Client: How can a binder hold a surface where small greasy patches lie among charged side chains and exposed backbone? My target is a Corynebacterium haloacid dehalogenase, and my binder is a nanobody.

Target: MNRAFMQQSEVCRRTEAVLFDFNGTLSDDETILERSYAQALENAELAPLGPGEYAACLGKSEPEIARDILTPRHATDRYTEFLAAVGAAYAQLSWRAGCIDKQTVEFVRSLKGQGYPLGIVTGTLRQMIMPAVRDNGLEDHLDVIVTIEDVAHGKPAPDGYLQAAAVLGVEPGAVLAFEDSRAGVESARSAGMSVVGIGPNTGESSALVARFPDMRSAAASLMRVLRK

Starting nanobody: QVQLQESGGGLVQAGGSLRLSCATSTHISSFKAMAWFRQAPGKEREFVAVLYVRTGAADYANSVKNRFTISRDNAKNTVYLQMNSLKPEDTAVYYCAATSGLFVGYLPEYYDNWGQGTQVTVSS

Backbone model:
Amino acid sequence: MNRAFMQQSEVCRRTEAVLFDFNGTLSDDETILERSYAQALENAELAPLGPGEYAACLGKSEPEIARDILTPRHATDRYTEFLAAVGAAYAQLSWRAGCIDKQTVEFVRSLKGQGYPLGIVTGTLRQMIMPAVRDNGLEDHLDVIVTIEDVAHGKPAPDGYLQAAAVLGVEPGAVLAFEDSRAGVESARSAGMSVVGIGPNTGESSALVARFPDMRSAAASLMRVLRK
Amino acid sequence: QVQLQESGGGLVQAGGSLRLSCATSTHISSFKAMAWFRQAPGKEREFVAVLYVRTGAADYANSVKNRFTISRDNAKNTVYLQMNSLKPEDTAVYYCAATSGLFVGYLPEYYDNWGQGTQVTVSS
């Protein structure tokens, strides 16, 4: 019997709630996020992104990314203005691109219909996530959203995941989290949760109960075993 | 219509204690969180403590950590704030708030139900 298969089956049986990361997990938007920062830099008349500069920010919160981008440009005094511009660009670009596919929305709806409490724990801002959640029809299926504004310490600290579990009324050990980054995986694991990895950037497979290339693939696989 | 009513405020000397109560017209389990905020004269309303209703877990502002405790009595539909080692800077109107919304945490705009407030005055 495959050890990974045994762990996945046991975890799914004891799962009482599901928590999702947003960017790179529910929303396939890494390219759109990079373009949002590039557009905000252009609008601010600051030096464009260099090769690999955005990629080095993977897994950081939007405030952290904004700070990391502005620091070498000697523009941290423009932080609030810059981050607002990133958010505006993201809302427009992500909506046009359809970053949250219908199969992902149907998975969330199906889990809600089965009685799972559901939430989002994200390193992004309320202003960035709310239009995406509302416009894609996710709002009515979620029970809590924890954003970077809501925590003292962002990922990889467990604060956001622990807060979401407390709101939902579930033990962290009964939560299945979906994450796309090393920092996010560490955050959920430090909270005591089981983690499904999405995409190639989650780190060692031993930290995960399963890994899938995208949410669509995860949904197709896990609908058979996530039953309340 | 949900109603929240604070009580227990008053005048107390520095180093003293007070216990605030917040009675709600509905069962506490109807909310995701209940919180205390405070507003000193000339200042913005600031977070004090939050109780996550389903688990009973709590968070506190750094300025009150280890001195204040939020708690509840489900049978009485009441949330409490025990305030110990009070300081003059704790002087404020204290507000009870509750939410069932999608966002839960430290920001006043997350809360859609508010009490009228109770005055706490800490003399030096």
């Amino acid at each position: 019997m495959n050890r990974a298969f045994m762990q996945q089956s046991e975890v799914c049986r004891r799962t009482e709630a599901v928590l999702f990361d947003f960017n790179g997990t529910l929303s396939d938007d890494e390219t759109i996020l990079e373009r949002s920062y590039a557009q905000a830099l252009e609008n601010a008349e600051l030096a464009p992104l260099g090769p690999g500069e955005y990629a080095a920010c993977l897994g950081k919160s939007e405030p952290e990314i904004a700070r990391d981008i502005l620091t070498p440009r000697h523009a941290t005094d423009r932080y609030t203005e810059f981050l607002a511009a990133v958010g505006a660009a993201y809302a427009q670009l992500s909506w046009r691109a359809g970053c949250i596919d219908k199969q992902t929305v149907e998975f969330v709806r199906s889990l809600k219909g089965q009685g799972y409490p559901l939430g989002i724990v994200t390193g992004t801002l309320r202003q960035m996530i709310m239009p995406a959640v509302r416009d894609n029809g996710l709002e009515d299926h979620l029970d809590v959203i924890v954003t970077i504004e809501d925590v003292a310490h962002g990922k990889p600290a467990p604060d956001g995941y622990l807060q979401a579990a407390a709101v939902l009324g579930v033990e962290p050990g009964a939560v299945l989290a979906f994450e796309d980054s090393r920092a996010g995986v560490e955050s959920a694991r430090s909270a005591g949760m089981s983690v499904v990895g999405i995409g190639p950037n989650t780190g060692e497979s031993s930290a995960l109960v399963a890994r899938f290339p995208d949410m669509r693939s995860a949904a197709a696989s896990l609908m058979r075993v996530l039953r309340k | 219509q949900v109603q929240l009513q604070e009580s227990g405020g008053g005048l107390v000397q520095a180093g003293g204690s007070l216990r605030l109560s917040c009675a709600t017209s509905t069962h506490i389990s109807s909310f995701k969180a209940m919180a205390w905020f405070r507003q000193a004269p000339g200042k913005e309303r600031e977070f004090v403590a939050v109780l996550y209703v389903r688990t009973g877990a709590a968070d506190y502002a750094n300025s009150v950590k280890n001195r204040f405790t939020i708690s509840r009595d489900n049978a009485k539909n009441t949330v409490y704030l025990q305030m110990n080692s009070l300081k003059p800077e704790d002087t404020a109107v204290y507000y009870c708030a509750a939410t069932s919304g999608l966002f839960v945490g430290y920001l006043p705009e997350y809360y859609d139900n508010w009490g009228q407030g109770t005055q706490v005055t800490v003399s030096s």

Consultant: It must cover those patches while leaving polar groups with partners or water. All structures and binding effects here are computed, not measured. Numbering is sequential along each chain, with no antibody scheme; residues we discuss from 126 upward are the target's, and lower numbers are the binder's.

Client: What happens with Ala57Glu, Gly101Thr and Leu102Phe together?

Consultant: Ala57 in CDR2 grazes the target's Ala166, and Gly101 in CDR3 grazes Asp143. Leu102 lies along Leu142 to Ile145, hydrogen bonding backbone to backbone with Ile145. The modelled interface deteriorates sharply. No reliable binding arrangement emerges, and no single edit can be blamed.

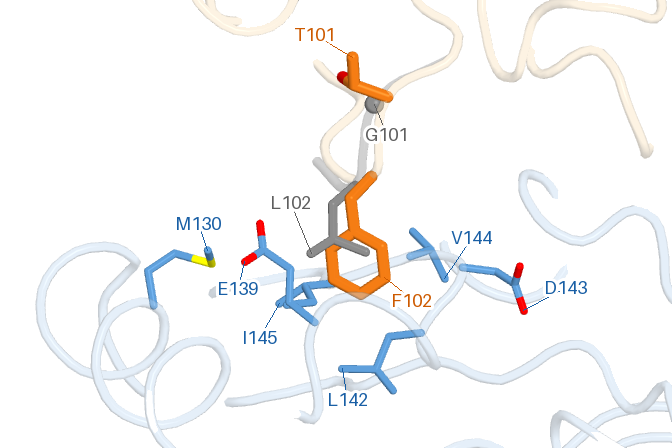
Leu102Phe and Gly101Thr are overlaid on the earlier pose near Leu142 to Ile145, with old side chains gray, new ones orange and target residues blue. Here and below, any dashes link polar atoms that lie close in one sampled model; the text counts only contacts that most of the models share.

Client: And Leu107Phe?

Consultant: Leu107, in CDR3, has no lasting contact with the target. The edit is computed to be favorable and is carried forward. Phe107 rests against the target's Glu149, probably because the ring reaches a surface that leucine misses. Even glutamate offers some nonpolar carbon.

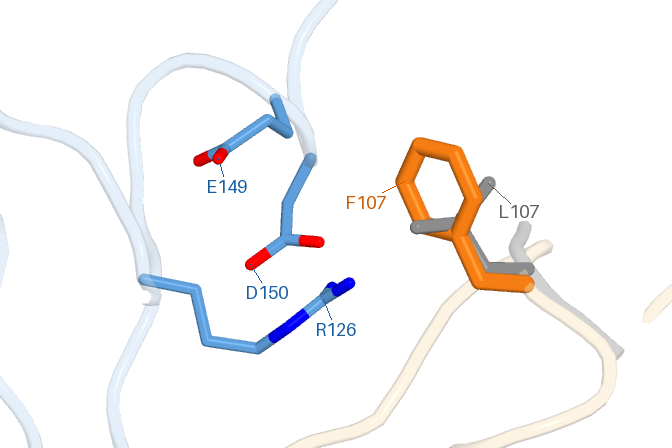
Leu107Phe is shown with target residues Arg126, Glu149 and Asp150.

Client: What about Thr55Ser?

Consultant: Thr55, in CDR2, hydrogen bonds to the backbone of the target's helical Ala166 and touches both it and Gly169. The modelled interface improves, making this the best design so far. Serine keeps the bond and the Ala166 contact but leaves Gly169, while Phe103 loses contact with Thr147. The hydroxyl may fit more easily without threonine's methyl group.

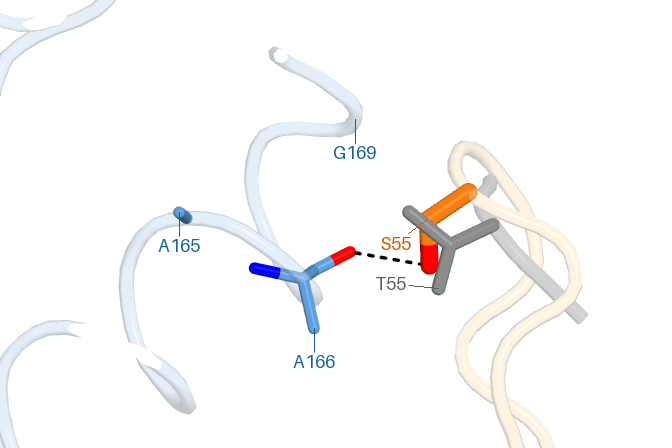
Thr55Ser appears beside target residues Ala165, Ala166 and Gly169.

Client: How does Tyr110Pro fare?

Consultant: Tyr110, in CDR3, lies against the target's Arg126 and Asp150 and hydrogen bonds to both. Replacing it is predicted to be damaging. Proline only brushes Arg126, and the Glu109 salt bridge to Arg126 and the Val104 backbone bond to Gln163 disappear. Tyr52 gains a bond to Gln163 and Phe103 regains Thr147, apparently too little to compensate.

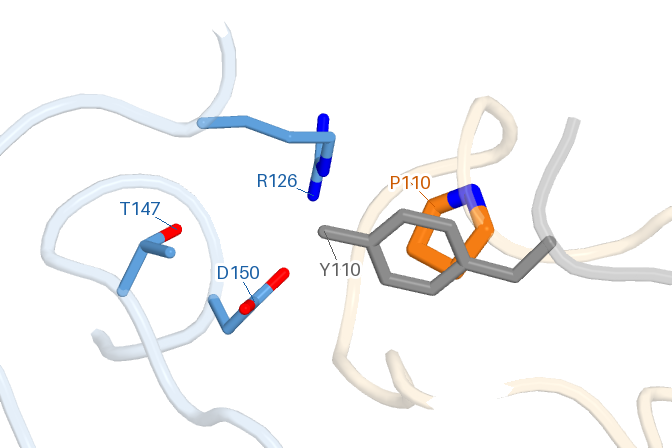
Tyr110Pro is drawn with target residues Arg126, Thr147 and Asp150.

Client: And Leu102Trp?

Consultant: Leu102 now touches the target's Glu139, Leu142, Asp143 and Ile145. This edit is computed to be strongly unfavorable. Tryptophan keeps the Ile145 backbone bond, reaches Val133 and bonds to Glu139's backbone, but leaves Leu142 and Asp143. Its bulk probably spoils the fit along that loop.

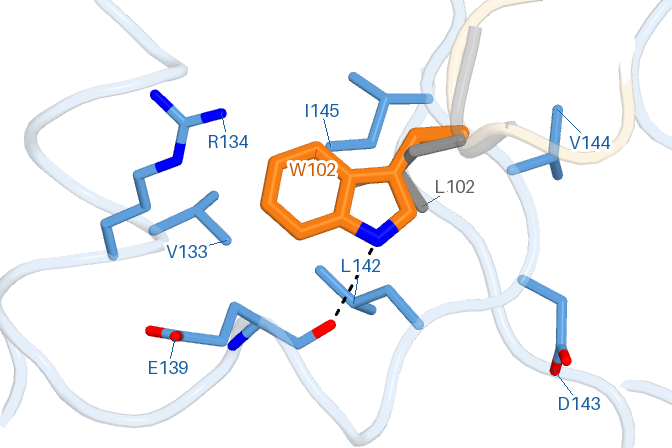
Leu102Trp is shown among target residues including Val133, Glu139, Leu142 and Ile145.

Client: What about Arg54Lys, Ala57Ile and Phe103Leu together?

Consultant: In CDR2, Arg54 touches the target's Leu168, and Ala57 skims Ala166. In CDR3, Phe103 covers Arg126, Met130 and Ile145. The combination is predicted to be advantageous, and all three edits are kept. Lys54 and Leu103 retain their predecessors' partners, while Ile57 settles against Ala166. That fuller contact may help, but no design separates the contributions.

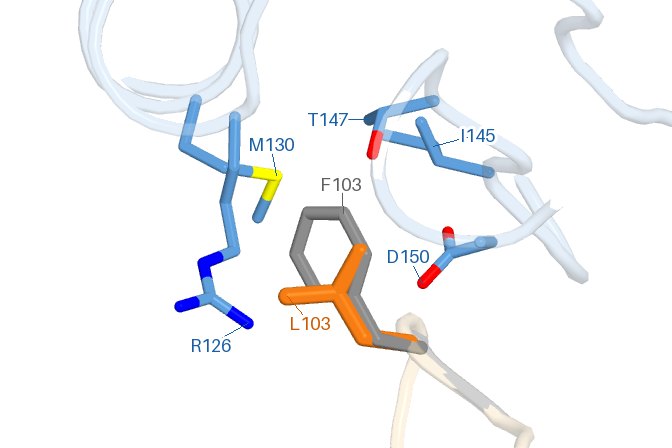
Phe103Leu appears with target residues including Arg126, Met130 and Ile145.

Client: What does Gly105Asn do?

Consultant: Gly105, in CDR3, only just reaches the target's Gln163. The modelled interface deteriorates. Asparagine does bond to Gln163 and to the backbone of Asp150, which it also rests against, so the contacts don't explain the loss. Perhaps the loop needs glycine's small size or flexibility.

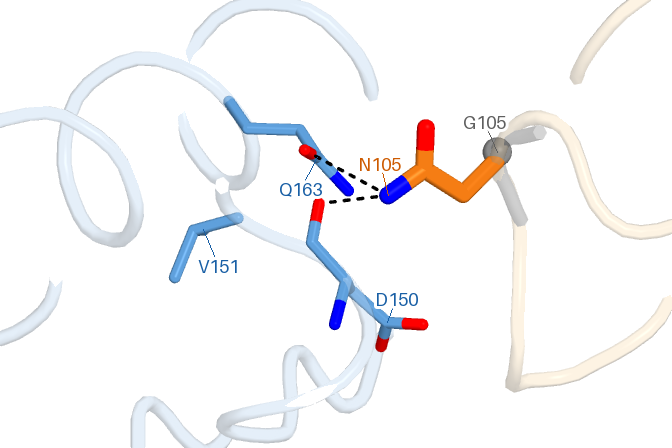
Gly105Asn is drawn beside target residues Asp150, Val151 and Gln163.

Client: And Gly105Asp?

Consultant: Starting from that same glycine near Gln163, the edit is predicted to be severely damaging. Aspartate also bonds to Gln163, but presses a negative charge against the target's Asp150. Repulsion likely adds to the cost of replacing glycine.

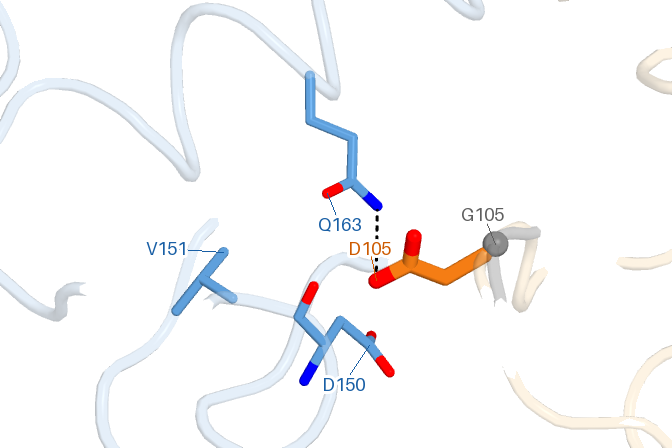
Gly105Asp is drawn beside target residues Asp150, Val151 and Gln163.

Client: How about Lys54Arg, Ser55Thr and Phe107Lys?

Consultant: Lys54 touches the target's Leu168, Ser55 bonds to Ala166, and Phe107 leans on Glu149. This design is computed to be highly unfavorable. Arg54 only skims Val167 to Gly169, Thr55 regains Gly169, and Lys107 scarcely meets Glu149 or Asp150. Tyr110 also loses its bond to Arg126. Lysine forms no salt bridge to replace the ring's packing, which may matter, though any of the edits could contribute.

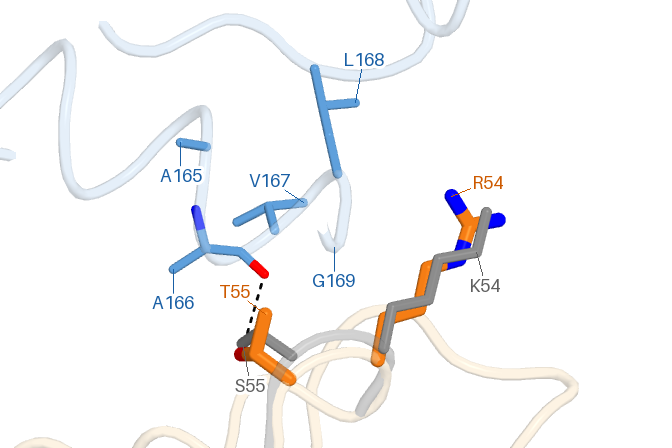
Ser55Thr and Lys54Arg are shown along target residues Ala165 to Gly169.

Client: What happens with Leu103Tyr?

Consultant: Leu103 sits against the target's Arg126, Met130 and Ile145. The edit is predicted to be tolerated, with essentially no change, so leucine stays. Tyrosine touches the same residues, suggesting that this patch accepts either aliphatic or aromatic cover.

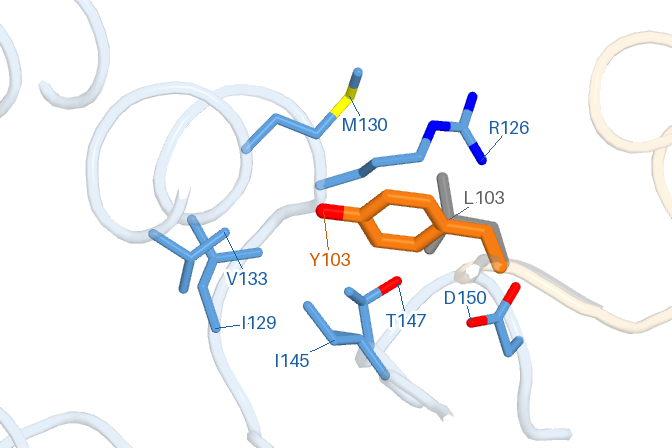
Leu103Tyr appears among target residues including Arg126, Met130 and Ile145.

Client: And Lys32Tyr?

Consultant: Lys32, in CDR1, bonds to the backbone of the target's Asp143 and touches Val167. The change is computed to be unfavorable. Tyrosine touches both residues but bonds to Asp143's side chain instead. Lysine's backbone bond, or its positive charge near an acid, may suit this spot better.

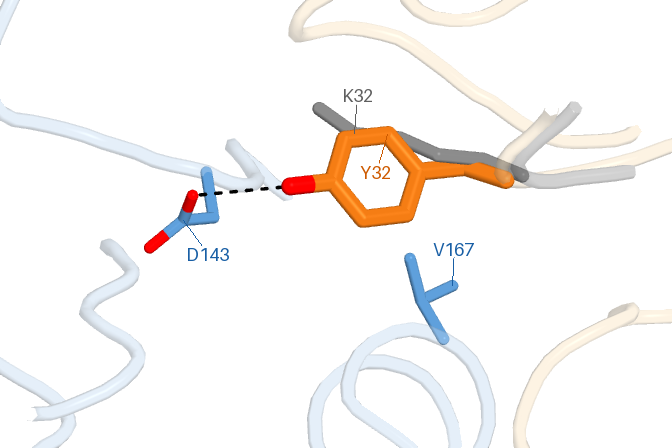
Lys32Tyr is shown with target residues Asp143 and Val167.

Client: What about Ile57Leu, Val104Arg and Tyr110Gln?

Consultant: Ile57 rests on the target's Ala166. Val104, in CDR3, touches Val167 and bonds through its backbone to Gln163, while Tyr110 links Arg126 and Asp150. Together the edits are predicted to be very damaging, leaving the binder without a dependable placement. Arginine may crowd a nonpolar contact, but its effect isn't isolated.

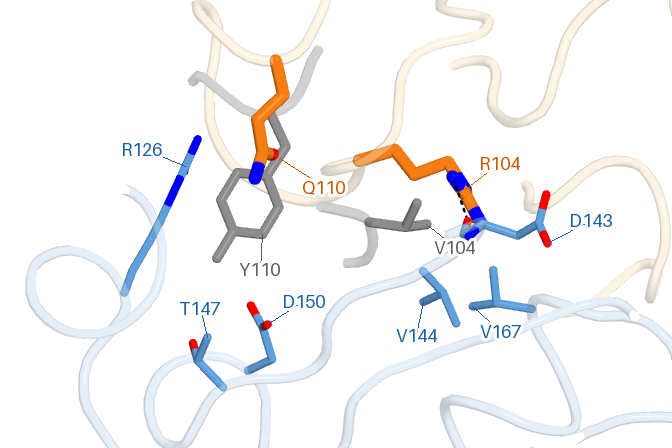
Val104Arg and Tyr110Gln appear with target residues including Arg126, Asp150 and Val167.

Client: And Tyr52Glu, Ile57Leu and Tyr110Asn?

Consultant: Tyr52, in CDR2, covers the target's Ala166 and Val167; Ile57 also meets Ala166, and Tyr110 holds Arg126 and Asp150. The modelled interface deteriorates greatly, and the arrangement is too uncertain to assign contacts. Losing aromatic cover at both patches is a plausible cause.

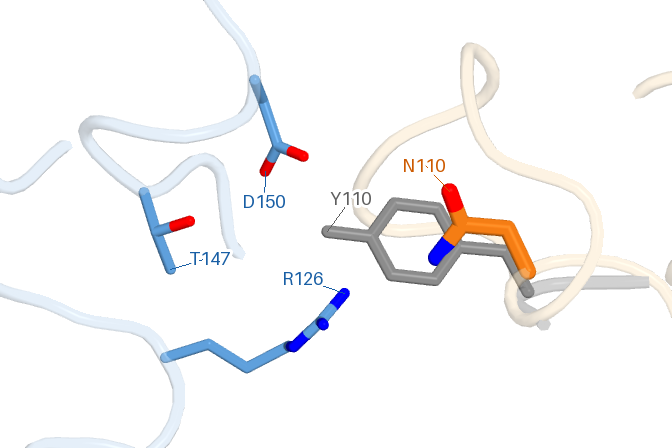
Tyr110Asn is overlaid on the earlier pose beside target residues Arg126, Thr147 and Asp150.

Client: How does Tyr110Ile do alone?

Consultant: It replaces the ring and hydroxyl that engage the target's Arg126 and Asp150, and is computed to be strongly unfavorable. Isoleucine merely grazes Arg126; elsewhere Leu102 loses Val144 and Tyr52 gains Gln163. As with proline, a shorter nonpolar side chain seems unable to serve this charged pair.

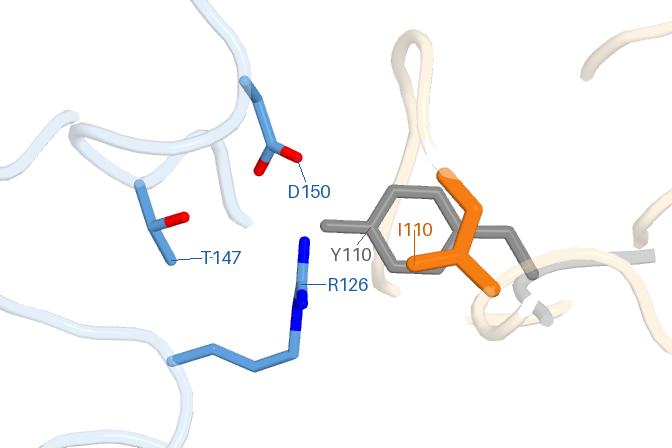
Tyr110Ile is drawn with target residues Arg126, Thr147 and Asp150.

Client: What about Tyr52Asn?

Consultant: Tyr52 lies over the target's Ala166 and Val167. The modelled interface deteriorates. Asparagine keeps both neighbours, so no lost partner explains it, but a small amide probably covers them less well than a ring.

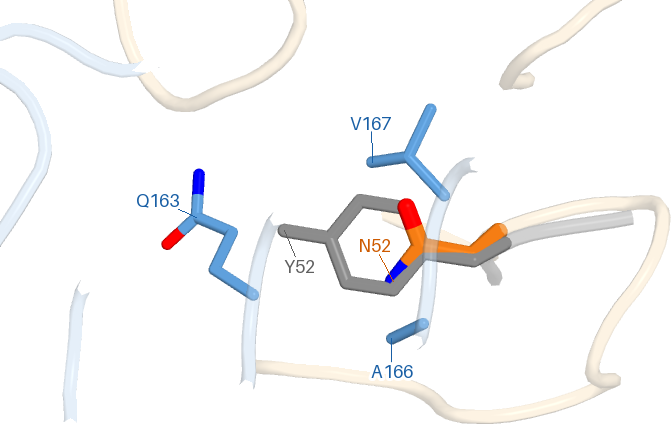
Tyr52Asn appears beside target residues Gln163, Ala166 and Val167.

Client: And Ser55Arg?

Consultant: Ser55 nestles against the target's Ala166, bonding to its backbone. The edit is predicted to be severely damaging. Arginine reaches Gly169 and Val170 instead, bonds to Val170's backbone and forms a salt bridge with Glu171, while Lys54 loses Leu168. These new contacts apparently cannot replace the close fit at the helix end.

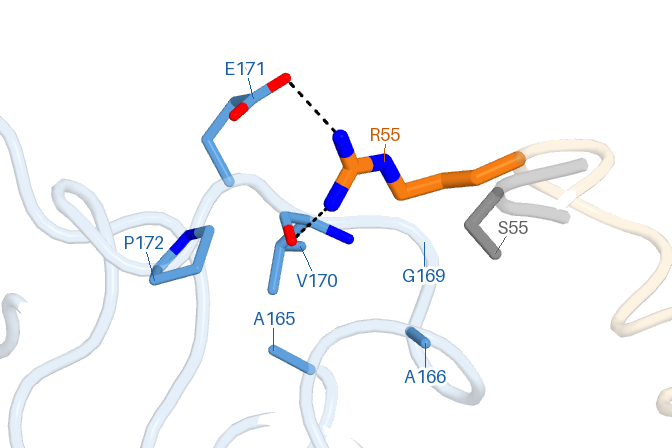
Ser55Arg is shown with target residues including Ala166, Gly169, Val170 and Glu171.

Client: Which design is best overall?

Consultant: The one carrying Arg54Lys, Thr55Ser, Ala57Ile, Phe103Leu and Leu107Phe. Its modelled interface improves greatly over the start and is predicted with confidence.

Final nanobody: QVQLQESGGGLVQAGGSLRLSCATSTHISSFKAMAWFRQAPGKEREFVAVLYVKSGIADYANSVKNRFTISRDNAKNTVYLQMNSLKPEDTAVYYCAATSGLLVGYFPEYYDNWGQGTQVTVSS

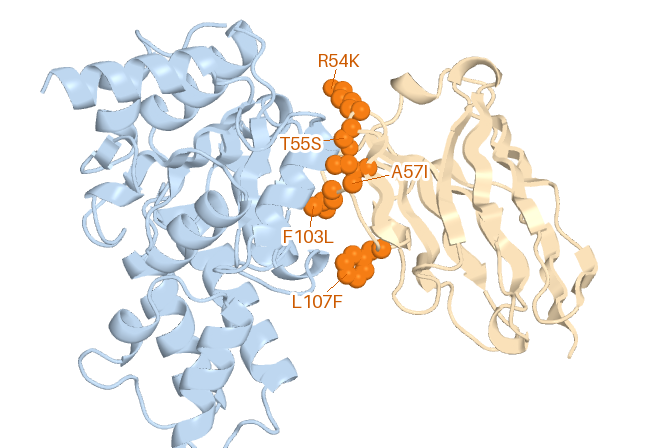
The whole final complex shows the target in pale blue and the binder in pale orange, with side chains that differ from the start as orange spheres.

Client: So what does this target want from a binder?

Consultant: In CDR3, the predictions favor leucine at 102, with its backbone paired to the target's Ile145, and tyrosine at 110 to engage Arg126 and Asp150, alongside Glu109's salt bridge. They also favor glycine at 105 and phenylalanine at 107 against Glu149. Position 103 accepts leucine or an aromatic ring.

Around the target's Ala166 and Val167, they favor a ring at 52, a small hydroxyl side chain at 55, and lysine at 32 reaching Asp143's backbone. Lys54, Ile57 and Val104 complete that face, though their individual worth is unresolved.

They disfavor great bulk at 102 or 55, negative charge at 105 beside Asp150, and removing the tyrosines at 52 and 110. An added hydrogen bond or salt bridge doesn't assure better predicted binding, so preserve the close fit and the bonds to the target's backbone.